Biochemist: The target is a DUF2528 domain-containing protein. Its sequence is: MKKLITYDTQGKELSIAELKQIIESNIQVIEDALTAGLTYYSQNARYTPGTLVIKSIELLHNQVYSMSYTYDWTIFNGCLDLNSEEDAKETVSFIVKPNGLEFDIIDFDSAGTENEL

The starting design, a 76-residue minibinder, is: SELEALIAQLEHDIRMFQIYMEITRKQFERLMKIAGDNPSGRAHLKEEKRDFEENAQGRYQRLKAKLQKAKEKLAQ

Folding the sequences together gives this model.
Amino acid sequence: MKKLITYDTQGKELSIAELKQIIESNIQVIEDALTAGLTYYSQNARYTPGTLVIKSIELLHNQVYSMSYTYDWTIFNGCLDLNSEEDAKETVSFIVKPNGLEFDIIDFDSAGTENEL
Amino acid sequence: SELEALIAQLEHDIRMFQIYMEITRKQFERLMKIAGDNPSGRAHLKEEKRDFEENAQGRYQRLKAKLQKAKEKLAQ
Repeated sequence: MKKLITYDTQGKELSIAELKQIIESNIQVIEDALTAGLTYYSQNARYTPGTLVIKSIELLHNQVYSMSYTYDWTIFNGCLDLNSEEDAKETVSFIVKPNGLEFDIIDFDSAGTENEL
Repeated sequence: SELEALIAQLEHDIRMFQIYMEITRKQFERLMKIAGDNPSGRAHLKEEKRDFEENAQGRYQRLKAKLQKAKEKLAQ
């Protein structure tokens, strides 16, 4: 799925540091989508808010970048006595456009429904 | 029983995580095509994929170990 961080680039080239700052300042726009893959780790996994860290941003081609990031998550199931705290590391791509940063994020929500049949 | 429910949940989580690993591998293939002939982009993606595979294998083995422990308890 596509998620846009709105930002007027004014036609200027943005440095890696500038891209990181823009994303960090607007992380709430994409945070839920960036952590949605947790359902594939466990049905009971919960993202720990505030733990998402951008680890790297790298230019792939033209205006397309990869971003790696980490976050923490927990499982709590009192009935089954399953508790853990773990981290995840994921990679996403985004394209810099005049009107912002457009993230191309895997849509995990539909994949879980298809496999329950 | 609670133990049978735990085993079923772990088997489900293992199947879902295998699907996640395959989706993620296809994602890295797509990103590698975007990088094309860019040596630094390709090298970066190879490093990220290696990190992913190591972390994913670790989680997969932890799930398998939890499942085995639950099955051993059920057999008692």

Where does it sit?

Structural biologist: Its two helices lie across the target's strands and neighbouring helices and loops, covering target Tyr40, Tyr41, Leu60 and Trp73. All structures and binding outcomes here are computed predictions, not measurements.

Biochemist: The first round puts threonine in place of Phe28 and histidine in place of Arg62 on the binder. What happens?

Structural biologist: The originals graze target Thr91 and Glu86, respectively. The variant is predicted to bind worse. Neither replacement holds a steady contact, so even these light touches may matter.

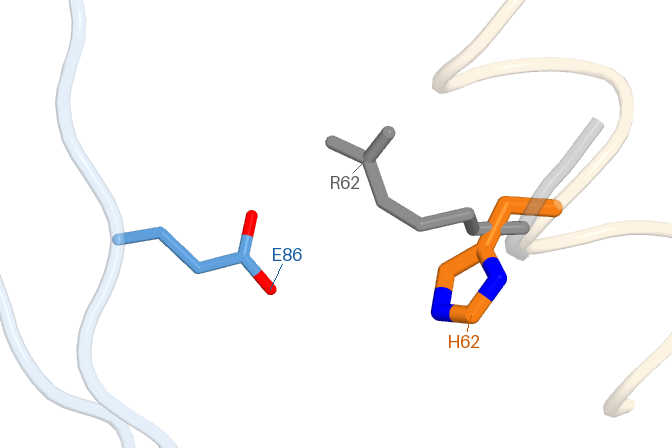
Histidine in place of Arg62 near target Glu86, with the old side chain gray, the new orange and the target blue. Here and below, any dashes link polar atoms that lie close in one sampled model; only those that persist from model to model count as bonds in the text.

Biochemist: What about lysine in place of Gln9 and glutamate in place of Ser40?

Structural biologist: Gln9 hydrogen-bonds to target Gln43, and Ser40 brushes target Glu58. Predicted affinity is about the same, so the starting design stays. Lys9 bonds to target Ser42 instead, perhaps an even trade, while Glu40 finds no lasting partner.

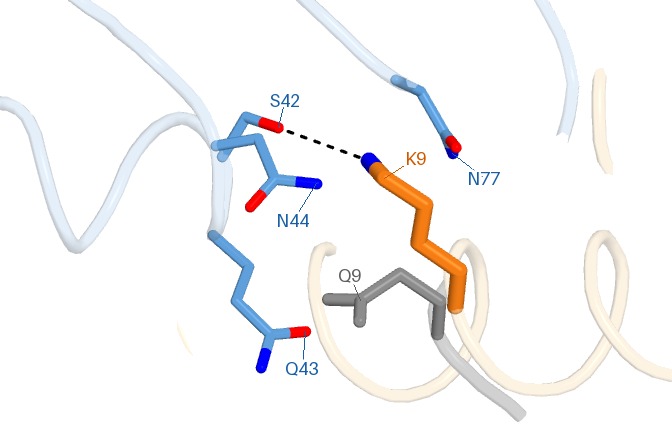
Lysine in place of Gln9, near target Ser42 and Gln43.

Biochemist: And isoleucine in place of both Leu31 and Asn38?

Structural biologist: Leu31 rests against target Leu60, whose backbone hydrogen-bonds to Asn38 in the binder's loop. The modelled interface deteriorates. Ile31 shifts to target Ser93, and the Ile38 side chain cannot hydrogen-bond, so the grip on Leu60 probably loosens.

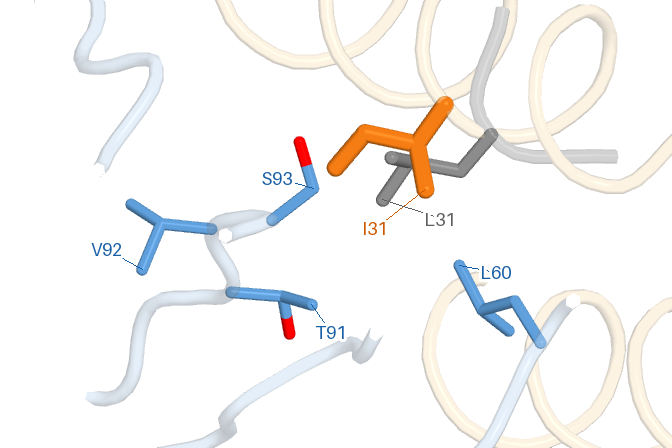
Isoleucine in place of Leu31, near target Leu60 and Ser93.

Biochemist: Isoleucine in place of Phe28, with methionine in place of Arg59?

Structural biologist: Phe28 skims target Thr91. Arg59, on the second helix, bonds to the backbone of target Tyr41, lies against Tyr41 and Trp73, and forms a salt bridge with Glu86. Predicted affinity is far lower. Met59 keeps only target Trp73, which suggests the lost polar anchoring is costly, although position 28 also loses contact.

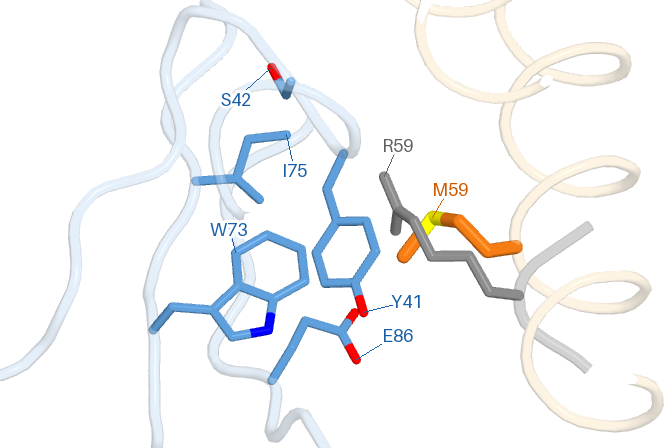
Methionine in place of Arg59, near target Tyr41, Trp73 and Glu86.

Biochemist: How about valine in place of Met16 and leucine in place of Ile23?

Structural biologist: Both originals press on target Tyr40 from the first helix, and Ile23 also meets target Ile106. This pair is expected to hurt. Val16 still reaches Tyr40, but Leu23 leaves it and makes only glancing contacts, possibly because its branching fits less well.

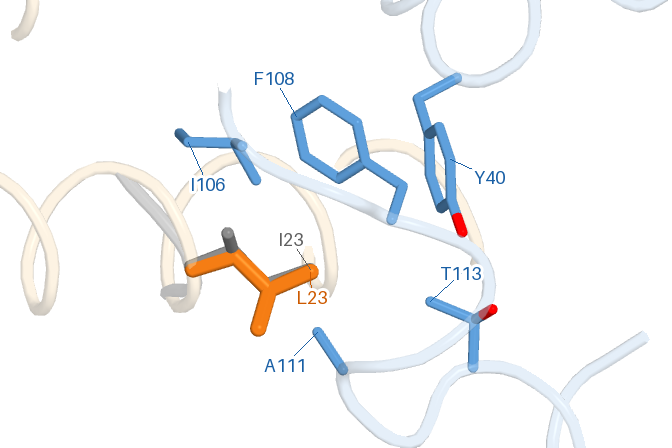
Leucine in place of Ile23, near target Tyr40, Ile106 and Phe108.

Biochemist: Glutamate in place of Gln9, plus alanine in place of Arg30?

Structural biologist: Gln9 bonds to target Gln43, and Arg30 pairs with target Asp104. The variant scores level with the start. Glu9 bonds to target Asn44, and Ala30 gives up the salt bridge, which appears dispensable.

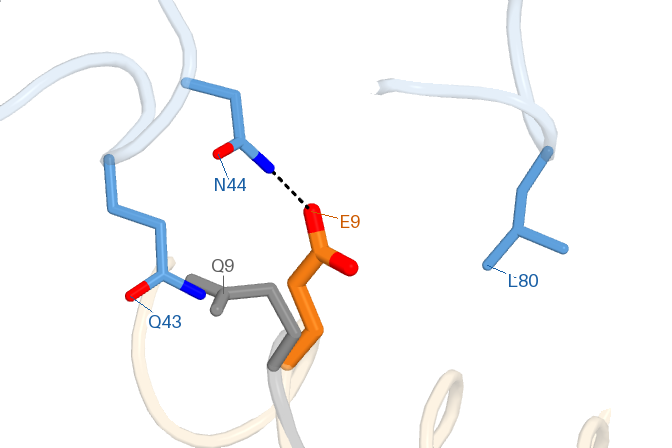
Glutamate in place of Gln9, near target Gln43 and Asn44.

Biochemist: What of arginine in place of Tyr20 and isoleucine in place of Asn38?

Structural biologist: Tyr20 nestles among target Tyr40, Tyr41 and Phe108 and bonds to Glu90; Asn38 holds the backbone of target Leu60. Predicted binding hardly moves. Arg20 keeps those aromatic neighbours and forms a salt bridge with Glu90, while Ile38 leans on target His61. The earlier setback may therefore owe more to Ile31, unless Arg20 compensates here.

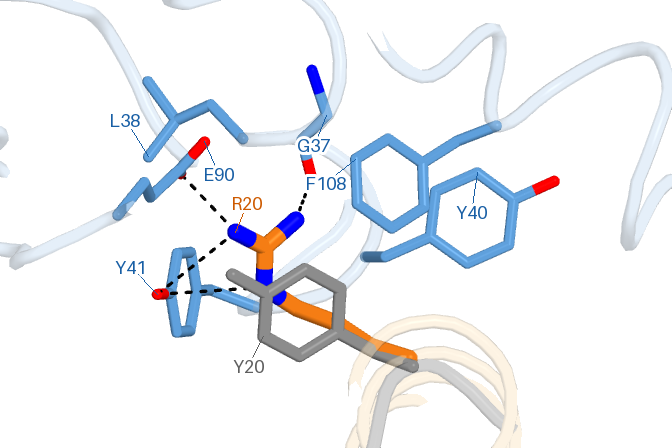
Arginine in place of Tyr20, near target Tyr40, Tyr41, Glu90 and Phe108.

Biochemist: And tryptophan in place of Tyr20, with methionine in place of Leu45?

Structural biologist: Tyr20 occupies that aromatic cluster, and Leu45 touches target Leu60. Predicted affinity is essentially unchanged. Both replacements preserve the hydrophobic contacts, which seems sufficient without the bond to target Glu90.

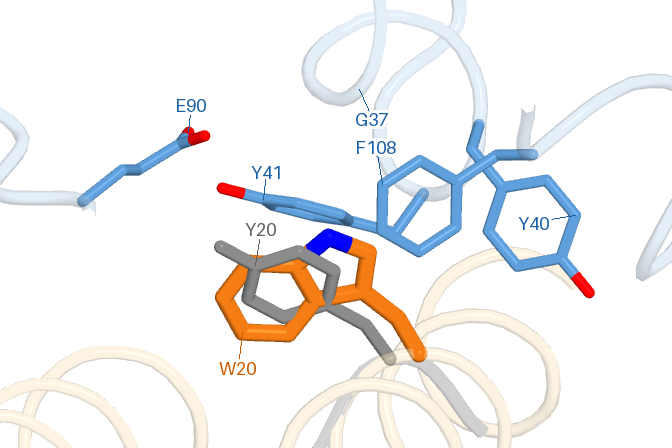
Tryptophan in place of Tyr20, near target Tyr40, Tyr41 and Phe108.

Biochemist: Threonine in place of Phe17 and serine in place of Glu48?

Structural biologist: Phe17 contacts target Tyr41 and shares a backbone hydrogen bond with Tyr40; Glu48 pairs with target Lys89. The modelled interface improves, making this the best design so far. Thr17 still meets Tyr41, and Ser48 grazes target Ser68 and Thr91. The salt bridges to Lys89 disappear, but binder Ser40 and His44 gain hydrogen bonds to target Glu58 and Ser56. Smaller side chains may let the helices settle closer, though neither change is tested alone.

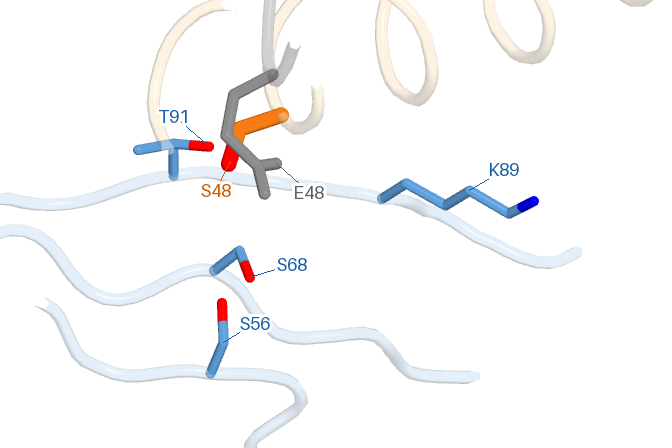
Serine in place of Glu48, near target Ser68, Lys89 and Thr91.

Biochemist: Carrying both forward, what about tyrosine in place of both Glu47 and Asp51?

Structural biologist: Glu47 has no stable target partner, and Asp51 just reaches target Lys89. The variant scores below the best design so far. Tyr51 lies against Lys89 and Tyr47 stays unengaged; the contacts don't explain the decline.

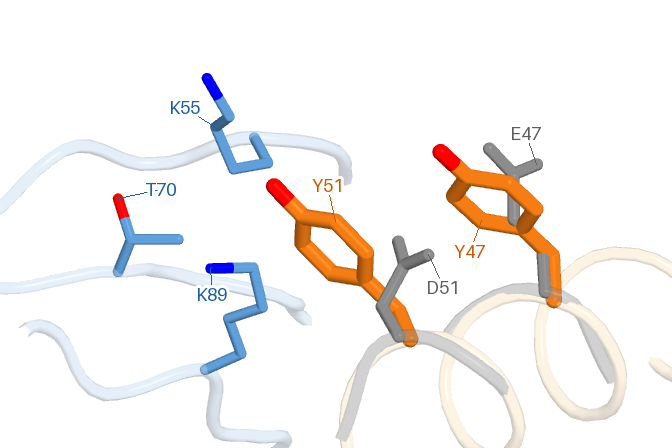
Tyrosine in place of both Asp51 and Glu47, with target Lys55, Thr70 and Lys89.

Biochemist: Alanine in place of both Leu6 and Leu45?

Structural biologist: These leucines cover target Leu82 and Leu60, respectively. Predicted affinity is lower. Ala6 only brushes target Asn77 and Cys79, and Ala45 loses contact. A methyl group is probably too short to bury those hydrophobic surfaces.

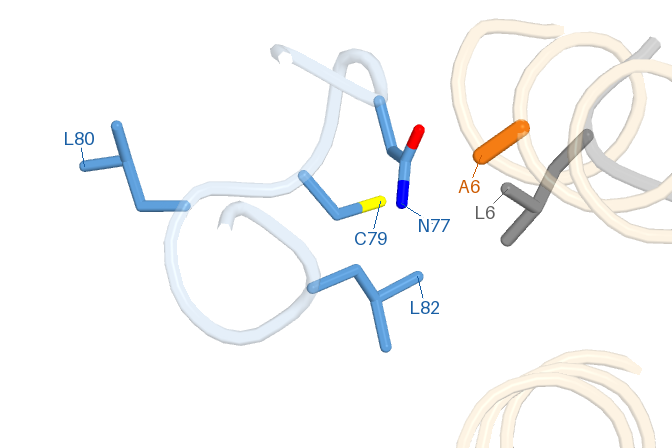
Alanine in place of Leu6, near target Asn77, Cys79 and Leu82.

Biochemist: What follows from isoleucine in place of Ala35 and asparagine in place of Ser40?

Structural biologist: Ala35 sits against target Leu60, and Ser40 bonds to target Glu58. The design is predicted to bind worse. Ile35 retains Leu60, but neighbouring binder Ile34 loses it, and Asn40 lacks the hydrogen bond. Crowding or the missing bond could be responsible.

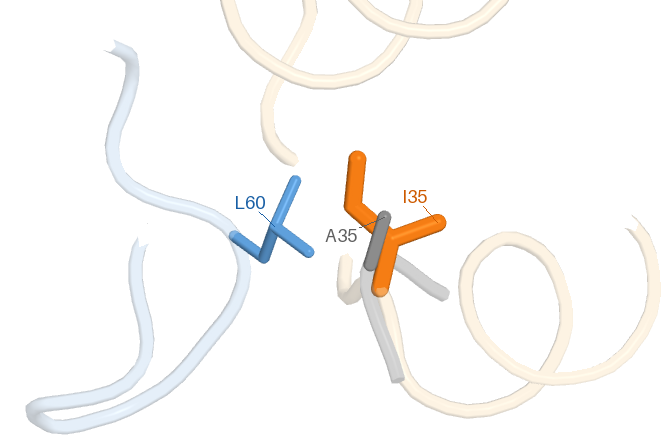
Isoleucine in place of Ala35, beside target Leu60.

Biochemist: Valine in place of Asp13, with tryptophan in place of Leu45?

Structural biologist: Asp13 contacts target Ser42, and Leu45 meets target Leu60. This scores far below the best design so far. The binder cannot be placed reliably, so its new contacts are unknown. Tryptophan may be too bulky, or valine may suit the polar serine poorly.

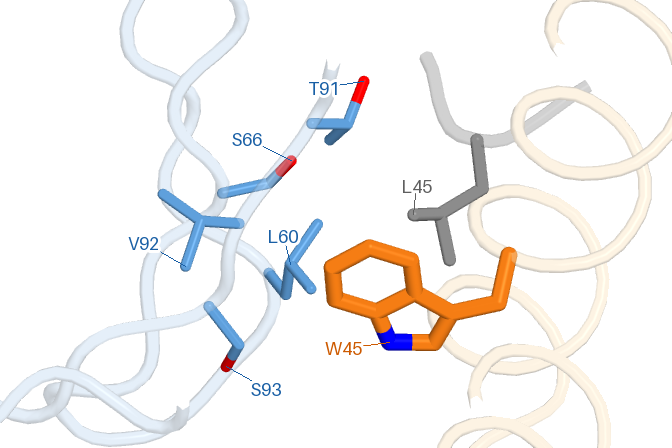
Tryptophan in place of Leu45, with target Leu60, Ser66 and Thr91.

Biochemist: And lysine in place of Glu2, with tyrosine in place of Arg59?

Structural biologist: Glu2 skims target Cys79 and Leu80, while Arg59 engages target Tyr41, Trp73 and Glu86. This is predicted to bind better and becomes the best design so far. Tyr59 gives up the salt bridge but keeps those neighbours and the backbone hydrogen bond, adding target Ile75. Its ring and hydroxyl plausibly supply what methionine lacks. Lys2 settles against target Leu80 and may contribute too.

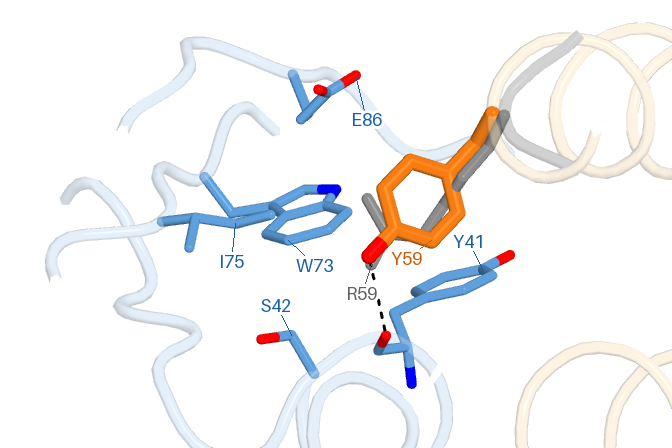
Tyrosine in place of Arg59, near target Tyr41, Trp73, Ile75 and Glu86.

Biochemist: From that design, what about threonine in place of Ile19 and isoleucine in place of Tyr20?

Structural biologist: Ile19 touches target Tyr40; Tyr20 contacts the target's aromatic cluster, Gly37 and Glu90. Predicted affinity stays about level. Thr19 leaves Tyr40, but Ile20 holds the cluster, and binder Ile23 gains target Phe108 and Ala111, perhaps offsetting the losses.

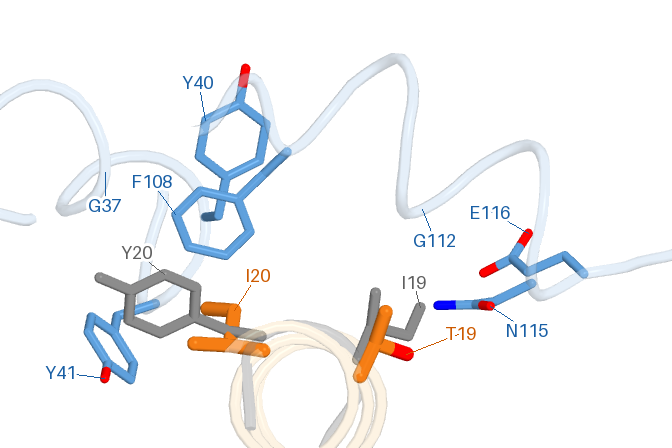
Isoleucine in place of Tyr20 and threonine in place of Ile19, near target Tyr40, Tyr41 and Phe108.

Biochemist: Methionine in place of Thr17 and glutamine in place of Ile34?

Structural biologist: Thr17 meets target Tyr40 and Tyr41, and Ile34 lies on target Leu60 and Val64. Together the changes are expected neither to help nor to hurt. Met17 keeps Tyr41, and Gln34 moves to target His61, apparently an adequate substitute.

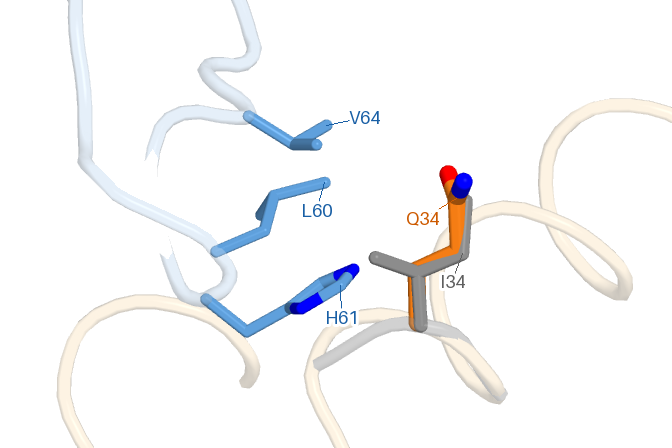
Glutamine in place of Ile34, near target Leu60, His61 and Val64.

Biochemist: How does valine in place of Tyr20 fare, with serine in place of Asn38?

Structural biologist: Tyr20 fills the aromatic cluster, and Asn38 bonds to the backbone of target Leu59 and Leu60. The variant scores about the same. Ser38 loses those bonds, but Val20 retains the aromatic contacts, and binder Ile23 again picks up target Phe108 and Ala111, possibly compensating.

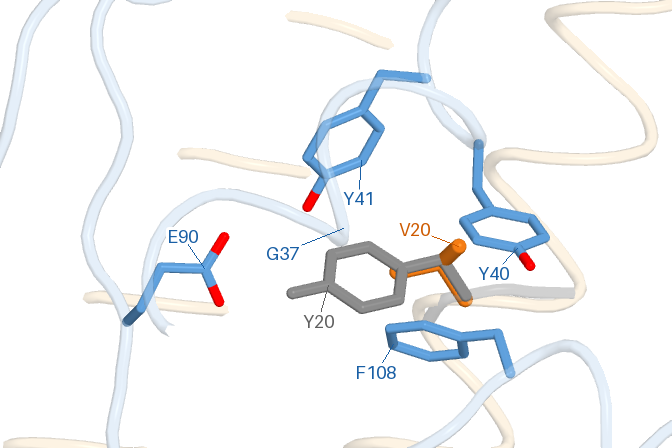
Valine in place of Tyr20, near target Tyr40, Tyr41 and Phe108.

Biochemist: And phenylalanine in place of Tyr20, with tyrosine in place of His44?

Structural biologist: Tyr20 bonds to target Glu90 from the cluster; His44 bonds to target Ser56 and Ser66 and touches Glu58. Predicted binding is much the same, so neither change is kept. Phe20 stays in the cluster without Glu90, while Tyr44 bonds to target Ser56 and Ser68. Each probably preserves enough of its predecessor's role.

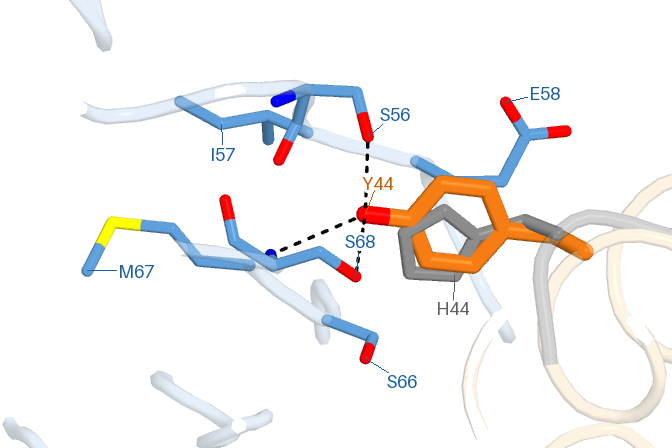
Tyrosine in place of His44, near target Ser56, Glu58, Ser66 and Ser68.

Biochemist: Which design ranks highest overall?

Structural biologist: The one with lysine in place of Glu2, threonine in place of Phe17, serine in place of Glu48 and tyrosine in place of Arg59. It is predicted to bind far better than the start, with a confidently modelled interface. Its sequence is: SKLEALIAQLEHDIRMTQIYMEITRKQFERLMKIAGDNPSGRAHLKESKRDFEENAQGYYQRLKAKLQKAKEKLAQ

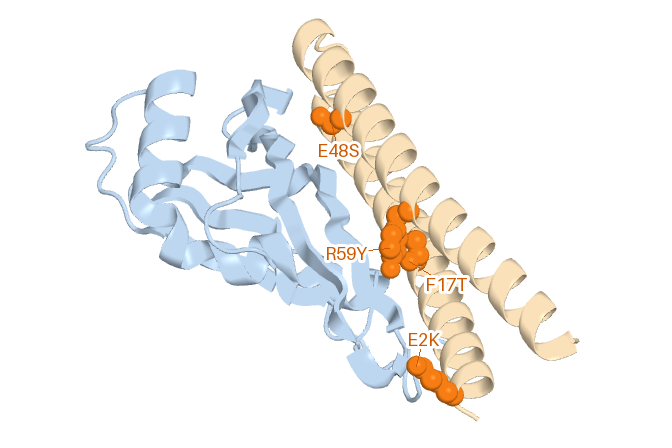
The final complex, with the target pale blue, the binder pale orange and side chains differing from the start as orange spheres.

Biochemist: So what does this target want from a binder?

Structural biologist: The predictions favor covering two hydrophobic patches. Around target Tyr40, Tyr41 and Trp73, that means binder Met16, Ile23 and a residue at 59 that both packs and hydrogen-bonds, such as tyrosine. Binder position 20 accepts aromatic, branched or arginine side chains, all of which keep the aromatic contacts.

Around target Leu60, they favor binder Leu31, a small residue at 35, and leucine or methionine at 45. Nearby, binder Ser40 and His44 offer hydrogen bonds to the polar strand surface, while binder Leu6 covers target Leu82 at the far end. The smaller binder residues Thr17 and Ser48 are favored as a pair.

They disfavor methionine at 59, alanine or tryptophan at 45, tyrosines at 47 and 51, and replacing binder Phe28 with threonine or isoleucine, though each warning comes from paired changes. Several salt bridges appear expendable, so snug packing backed by hydrogen bonds looks like the priority.